# Editing a minibinder against glycine cleavage system H protein

The target is the glycine cleavage system H protein of Chromohalobacter salexigens.

Target sequence: MSHIPANLRYTDSHEWVLDNGDGTVTIGITDHAQEALGDVVFVELPETGRELDAGEEFGVIESVKAASDLYLPLSGEIIAVNESLEDAPETVNDNPYEDGWIIKLKLAEPEALESLLDATAYDALVSAEED

Starting binder: SEEERRRAEEFRRRLREVEREAERLLERARGILPKRVLFDRVRELYHRAVRILREVIGGNRRLYREVLRELKRVFLPYYRRALQ

Predicted structure:
Amino acid sequence: MSHIPANLRYTDSHEWVLDNGDGTVTIGITDHAQEALGDVVFVELPETGRELDAGEEFGVIESVKAASDLYLPLSGEIIAVNESLEDAPETVNDNPYEDGWIIKLKLAEPEALESLLDATAYDALVSAEED
Amino acid sequence: SEEERRRAEEFRRRLREVEREAERLLERARGILPKRVLFDRVRELYHRAVRILREVIGGNRRLYREVLRELKRVFLPYYRRALQ
């Protein structure tokens, strides 16, 4: 049973979203996603300053077993990337919800955050997928 | 440029030393050390290679990212062999 913090929002493609409280969000992958990927060896980060729509690919995580595209949860501008993941991509496995963050986004529409899954809804989704 | 070529060659020279260490590790310790330990030792070599890359090329963002992709291709087989 993977860890699902109550204070985050989630997508059905296993990204988590932290509301920073200032119109920006921090984004990473869930504990469930990093377990499914296995040992992460590379993270391909986007350029800052790009504006992207919700659902667009913004990066790639590659493990020993597989590569997975990362999908943008909400429309916005990429304002920061976690460059330390170039050096130590395993941080995504070790600490997915804190040091393992991938990007920060300035939201085009801050209210769109309400459209994402809460922890209870995400837990239900993960449980159904395991069946 | 000539400076870019010189720095890339310096990095590749130092990378070959790291690769030789990875090969010795996998030859000598496979079947002796636990797979997780061997994998972690390969990861340590990757971290060393990235540190060297930053020292030699870190001031040139375009070249750094280009060579980092090459480093990825070099190291993925070592990770896989550690888990076999």
């Amino acid at each position: 049973m993977s860890h699902i913090p109550a204070n985050l929002r989630y997508t059905d493609s296993h990204e988590w979203v932290l509301d920073n409280g200032d119109g920006t969000v921090t984004i990473g992958i869930t504990d469930h996603a990093q377990e499914a990927l296995g040992d992460v060896v590379f993270v391909e980060l986007p350029e800052t300053g790009r504006e992207l729509d919700a659902g667009e690919e913004f990066g790639v995580i590659e493990s020993v077993k597989a590569a997975s595209d990362l999908y943008l949860p909400l429309s916005g501008e990429i304002i920061a990337v976690n460059e330390s993941l170039e050096d130590a991509p395993e941080t995504v496995n070790d600490n997915p919800y804190e040091d393992g963050w991938i990007i920060k986004l300035k939201l085009a529409e801050p209210e769109a955050l309400e459209s994402l899954l809460d922890a209870t809804a995400y837990d239900a989704l993960v449980s159904a997928e395991e069946d | 440029s000539e400076e870019e070529r010189r720095r890339a060659e310096e990095f590749r020279r130092r990378l070959r030393e790291v690769e030789r260490e990875a090969e010795r590790l996998l030859e000598r310790a496979r079947g002796i050390l636990p797979k997780r330990v061997l994998f972690d030792r390969v990861r340590e070599l990757y971290h060393r290679a990235v540190r060297i890359l930053r020292e030699v090329i870190g001031g040139n963002r375009r070249l750094y990212r280009e060579v980092l992709r090459e480093l990825k291709r070099v190291f993925l087989p070592y990770y896989r062999r550690a888990l076999q």

Every structure and binding outcome here is computed, and none is measured.

## 1. A22->V and Y79->F

Problem: Each design is compared with the reference, the best binder so far, initially the starting sequence. Binder A22, in helix 1, has no steady target contact, while Y79, in helix 3, rests against target V41. Does predicted binding survive A22->V and Y79->F intact?

Solution: No, it weakens, and no reliable pose emerges. Losing the tyrosine hydroxyl or enlarging residue 22 could be responsible. The reference stays.

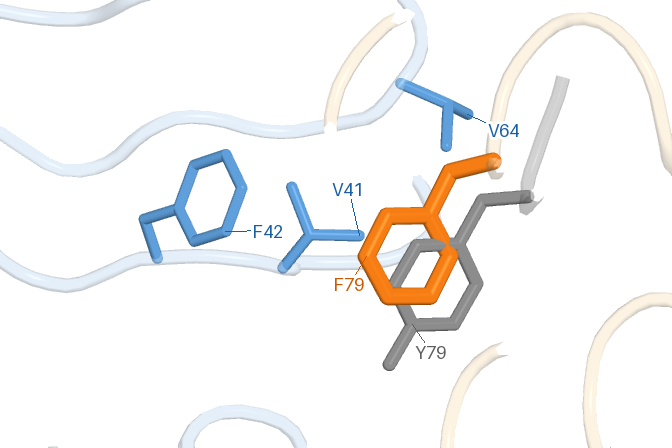
Y79->F beside target V41, F42 and V64, with the old side chain gray, the new one orange and target residues blue. The close-ups each come from a single predicted structure, whose polar contacts are dashed; the description keeps to bonds found in a majority of the models.

## 2. R36->S and R43->Y

Problem: Binder R36 and R43, in helix 2, both form salt bridges with target D39, and R43 also lies against target E90. Is modelled binding better after R36->S and R43->Y, or not?

Solution: Not. It is predicted to be far worse, with an uncertain pose. Removing two positive charges from an acidic patch is a likely cause. Both edits are dropped.

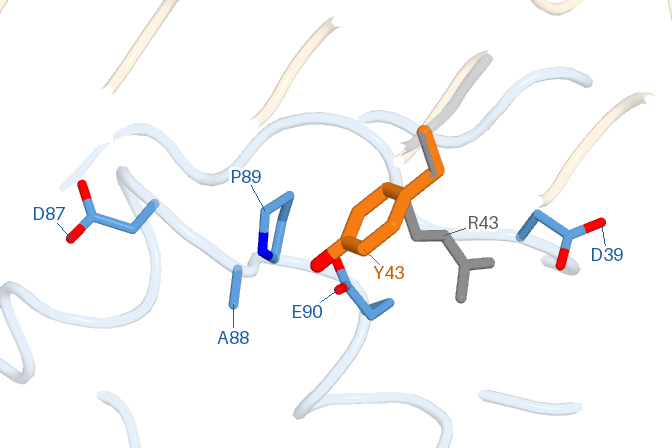
R43->Y near target D39, D87, P89 and E90, with the variant laid onto the earlier pose.

## 3. Y79->L

Problem: The ring of binder Y79 leans on target V41. Would the Y79->L variant be expected to outcompete the reference?

Solution: No, plausibly it would lose, and it has no dependable pose. Leucine is hydrophobic, but may lack the reach that tyrosine offers. Y79 stays.

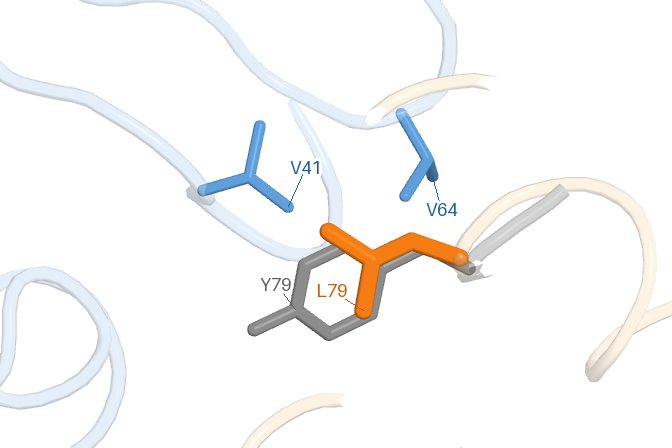
Y79->L beside target V41 and V64.

## 4. R36->Y and R61->L

Problem: Binder R36 pairs with target D39, while binder R61, in helix 3, has no steady partner. Does predicted binding survive R36->Y and R61->L intact?

Solution: No, it weakens, and the binder cannot be placed with confidence. Tyrosine cannot replace the salt bridge, though losing the charge at 61 may also matter. Neither edit is kept.

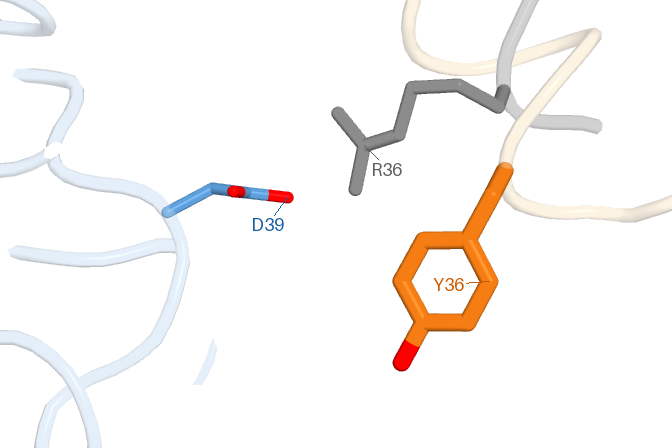
R36->Y beside target D39.

## 5. F39->S and Y79->H

Problem: Binder F39, in helix 2, covers target D39 and V64, and binder Y79 meets target V41. Is computed binding better after F39->S and Y79->H, or not?

Solution: Not. It is predicted to be much worse, with no trustworthy pose. Two smaller, more polar side chains probably cover the valines poorly. The reference stands.

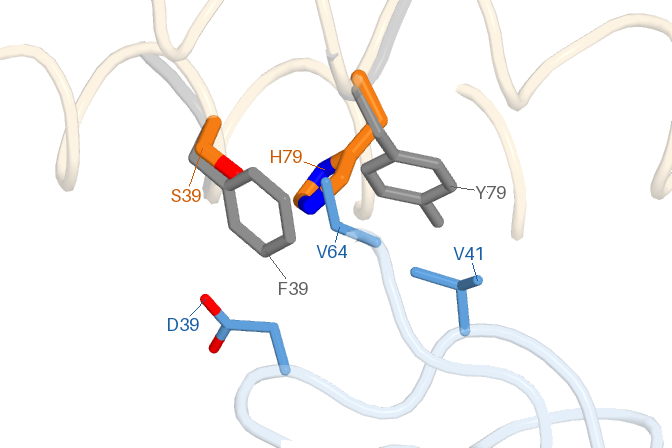
F39->S and Y79->H near target D39, V41 and V64, with the variant laid onto the earlier pose.

## 6. Y46->F and R54->T

Problem: In helix 2, binder Y46 hydrogen-bonds to the backbone of target E86, and R54 forms salt bridges with target E86 and D87. Would the Y46->F, R54->T variant be expected to outcompete the reference?

Solution: No, plausibly it would lose, and its pose is unresolved. Phenylalanine lacks the hydroxyl and threonine lacks the charge, so either loss could count. Both edits are discarded.

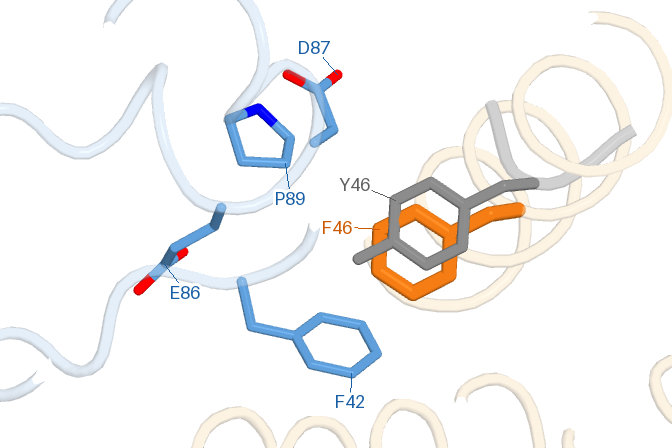
Y46->F near target F42, E86, D87 and P89.

## 7. Y46->K and R61->F

Problem: Binder Y46 bonds to the backbone of target E86, while binder R61 makes no lasting contact. Does modelled binding survive Y46->K and R61->F intact?

Solution: No, it weakens, without a convincing pose. The positive charge at 46 does not rescue this pair, and the two effects cannot be separated. The reference is unchanged.

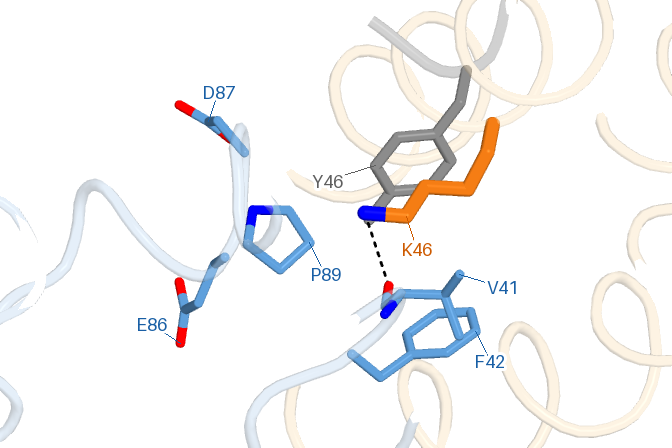
Y46->K near target V41, F42, E86, D87 and P89.

## 8. H47->K

Problem: Binder H47, in helix 2, hydrogen-bonds to target E90. Is predicted binding better after H47->K, or not?

Solution: Better, yes, by a large predicted margin. K47 forms a salt bridge with target E90 and a hydrogen bond to the backbone of target D87. Lysine is longer than histidine and reliably charged, which probably suits this acidic helix. Elsewhere, binder R43 and R54 gain hydrogen bonds to the target backbone at V40 and E83 respectively, and binder Y64 gains one to target E86. This design becomes the reference.

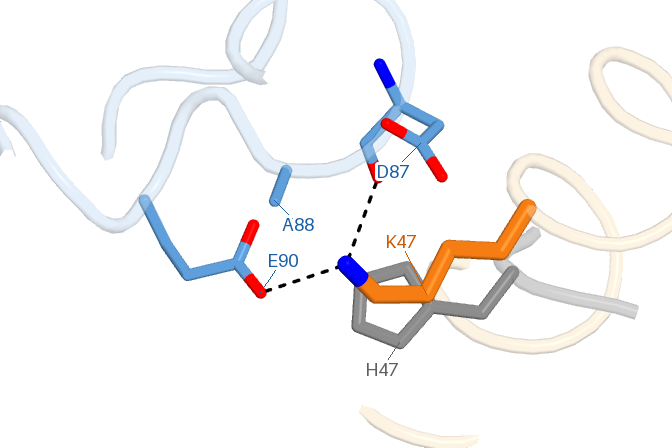
H47->K beside target D87, A88 and E90.

## 9. K72->V and L76->F

Problem: In helix 3, binder K72 and L76 both lie against target F42, and K72 forms a salt bridge with target E62. Would the K72->V, L76->F variant be expected to outcompete the reference?

Solution: Yes, plausibly it would. V72 still touches F42 but gives up the salt bridge, while F76 settles against target V41 and V64. Binder Y46 gains contact with target D87, and binder F39 loses contact with V41. Fuller hydrophobic coverage may outweigh the lost charge pair, though neither edit is isolated. Both enter the reference.

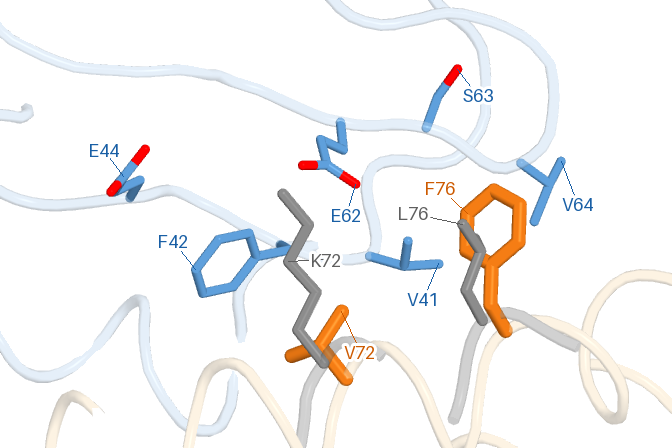
K72->V and L76->F near target V41, F42, E62 and V64.

## 10. Y79->H

Problem: Binder Y79 now touches both target V41 and V64. Does computed binding survive Y79->H intact?

Solution: No, it weakens. H79 reaches only V41, suggesting that the smaller, more polar ring covers this patch less well. Y79 is retained.

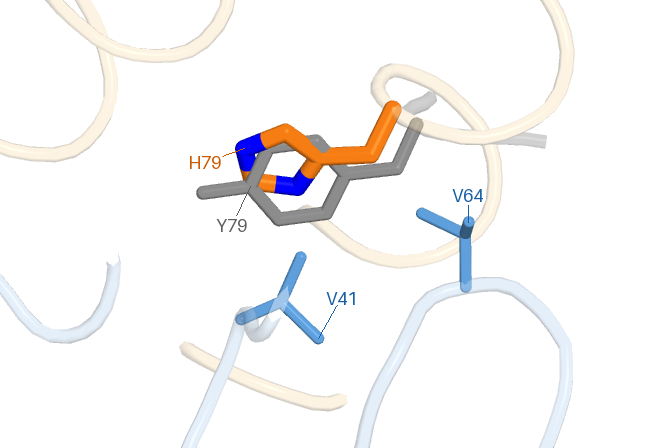
Y79->H beside target V41 and V64.

## 11. R36->M

Problem: Binder R36 holds its salt bridge with target D39. Is modelled binding better after R36->M, or not?

Solution: Not. It is predicted to be far worse. M36 finds no steady partner, and binder K47 replaces Y46 in resting against target D87. Methionine is long and flexible but neutral, so charge looks important here, consistent with the serine and tyrosine variants. R36 stays.

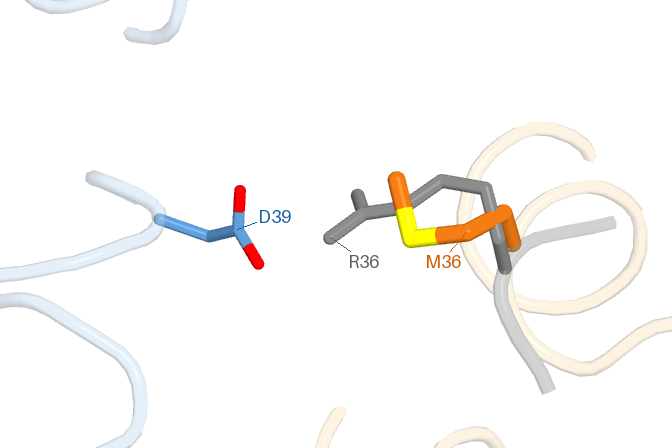
R36->M beside target D39.

## 12. V72->H and R80->I

Problem: Binder V72 sits against target F42, while binder R80, in helix 3, only grazes target V64. Would the V72->H, R80->I variant be expected to outcompete the reference?

Solution: Yes, plausibly it would. H72 contacts target F42 and E62 and hydrogen-bonds to E62, while I80 nestles against V64. Binder F39 regains target V41, although binder Y46 loses its bond to target E86 and its contact with D87. Histidine seems suited to a mixed aromatic and acidic site, and isoleucine to a hydrophobic one, but their shares are unknown. The pair joins the reference.

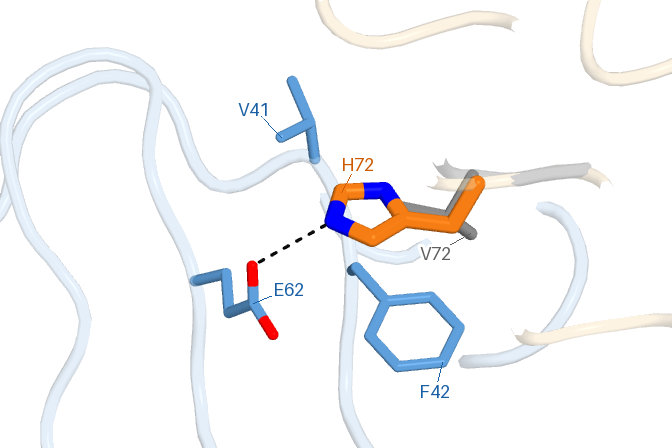
V72->H beside target V41, F42 and E62.

## 13. R54->K

Problem: Binder R54 forms salt bridges with target E86 and D87 and bonds to the backbone of target E83. Does predicted binding survive R54->K intact?

Solution: Yes, essentially intact. K54 keeps only the D87 salt bridge, so a positive charge may matter more than arginine's wider network. With no clear gain, the reference keeps R54.

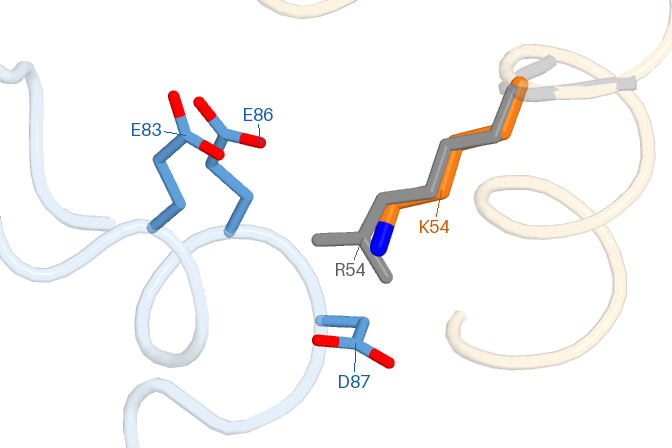
R54->K beside target E83, E86 and D87.

## 14. F76->G

Problem: The ring of binder F76 spans target V41 and V64. Is computed binding better after F76->G, or not?

Solution: Not. It is predicted to be much worse. G76 makes no steady contact, and binder I80 loses V64 too. Glycine probably leaves a gap in the hydrophobic cluster and may loosen the helix. F76 remains.

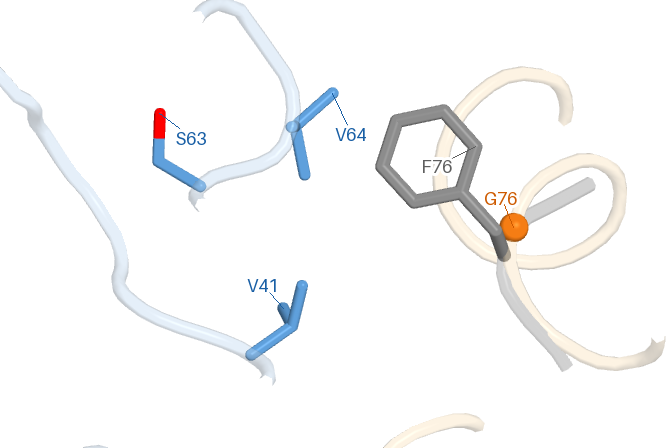
F76->G near target V41, S63 and V64.

## 15. R43->Y

Problem: Binder R43 bonds to the backbone of target V40 and lies along target E90, forming a salt bridge with it. Would the R43->Y variant be expected to outcompete the reference?

Solution: No, plausibly it would lose by a wide margin. Y43 touches target V41, P89 and E90 and hydrogen-bonds to E90, and binder R65 gains a salt bridge with target E86. However, both of arginine's polar links disappear, along with hydrogen bonds from binder K47, R54 and Y64. A neutral ring apparently disrupts the surrounding network. R43 stays.

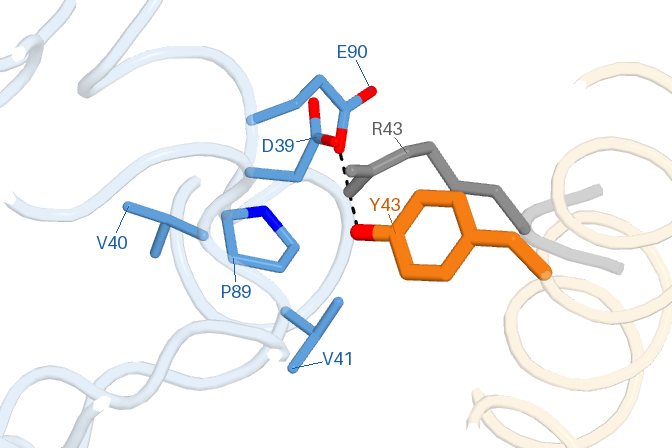
R43->Y among target D39, V40, V41, P89 and E90.

## 16. R54->L and L83->E

Problem: Binder R54 engages target E83, E86 and D87, while binder L83, at the end of helix 3, rests on target V64. Does modelled binding survive R54->L and L83->E intact?

Solution: No, it weakens sharply. L54 merely brushes target F42, and the new glutamate has no steady contact. Binder R36, F39 and R65 lose their links to target D39, V41 and P46 respectively. Both edits look mismatched, one removing a charge beside acids and the other adding one beside valine. Neither is kept.

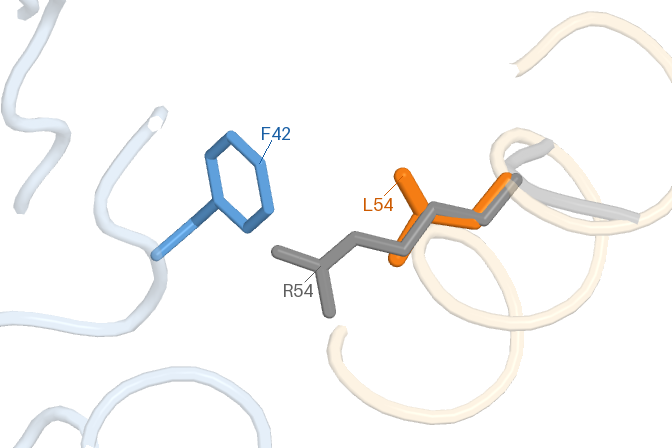
R54->L near target F42, with the old binder laid onto the new pose.

## 17. R43->H and Y46->D

Problem: Binder R43 links target V40 and E90, while binder Y46 only skims target V41, F42 and E86. Is predicted binding better after R43->H and Y46->D, or not?

Solution: Not. It is predicted to be far worse. H43 makes only a hydrogen bond to E90, and D46 hardly reaches V41. Binder K47 loses its backbone bond to target D87, although binder Y79 gains contact with target V64. Losing a positive charge and adding a negative one probably both hurt on this acidic surface. The reference holds.

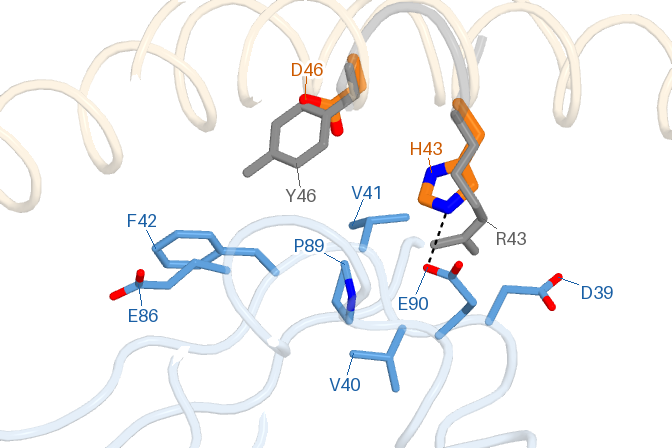
R43->H and Y46->D near target V40, V41, E86 and E90.

## 18. R54->K and Y64->L

Problem: Binder R54 engages target E83, E86 and D87, and binder Y64, in helix 3, lies against E86 and hydrogen-bonds to it. Would the R54->K, Y64->L variant be expected to outcompete the reference?

Solution: Plausibly not; they look evenly matched. K54 keeps both salt bridges, while L64 scarcely touches E86. Binder R65, L68 and I80 lose links to target P46, F42 and V64 respectively. The contacts do not explain why these losses cost so little. The reference stays.

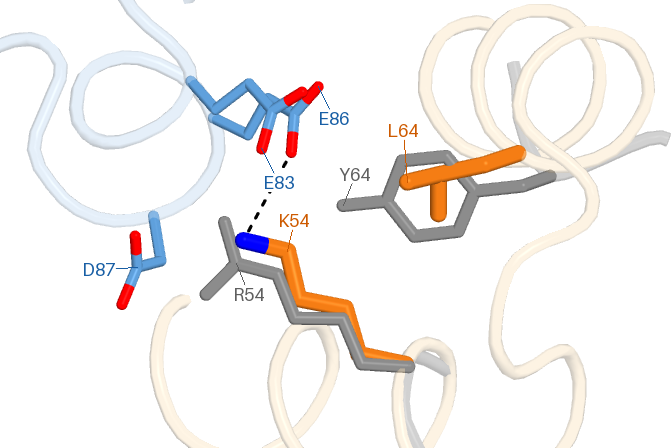
R54->K and Y64->L beside target E83, E86 and D87.

## What this target wants

Design 12 is the best overall, with a confidently modelled interface and far better predicted binding than the start. Its net edits are H47->K, K72->H, L76->F and R80->I.

Final binder: SEEERRRAEEFRRRLREVEREAERLLERARGILPKRVLFDRVRELYKRAVRILREVIGGNRRLYREVLRELHRVFFPYYIRALQ

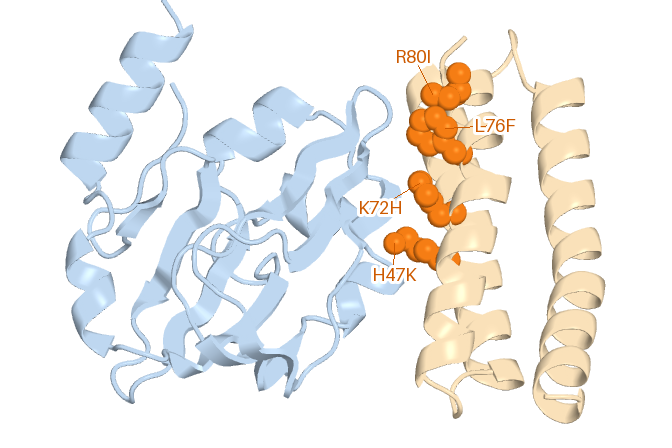
The final complex, with the target pale blue, the binder pale orange and side chains that differ from the start as orange spheres.

The predictions favor positive side chains along helix 2: arginine at 36 for target D39, arginine at 43 and lysine at 47 for target E90, and arginine or lysine at 54 for target E86 and D87. Binder R61, R65 and R69 add salt bridges with other target glutamates, though none is tested alone.

They also favor bulky, largely hydrophobic side chains over target V41, F42 and V64, supplied by binder F39, L68, F76, Y79, I80 and L83. Histidine at 72 fits between target F42 and E62, while the hydrogen bond from binder Y64 appears dispensable, at least alongside K54.

The models argue against neutralizing binder positions 36 or 43, stripping the side chain from 76, or replacing Y79 with leucine or histidine. On evidence from paired edits only, they also disfavor serine at 39, neutral residues at 54, and acidic ones at 46 or 83.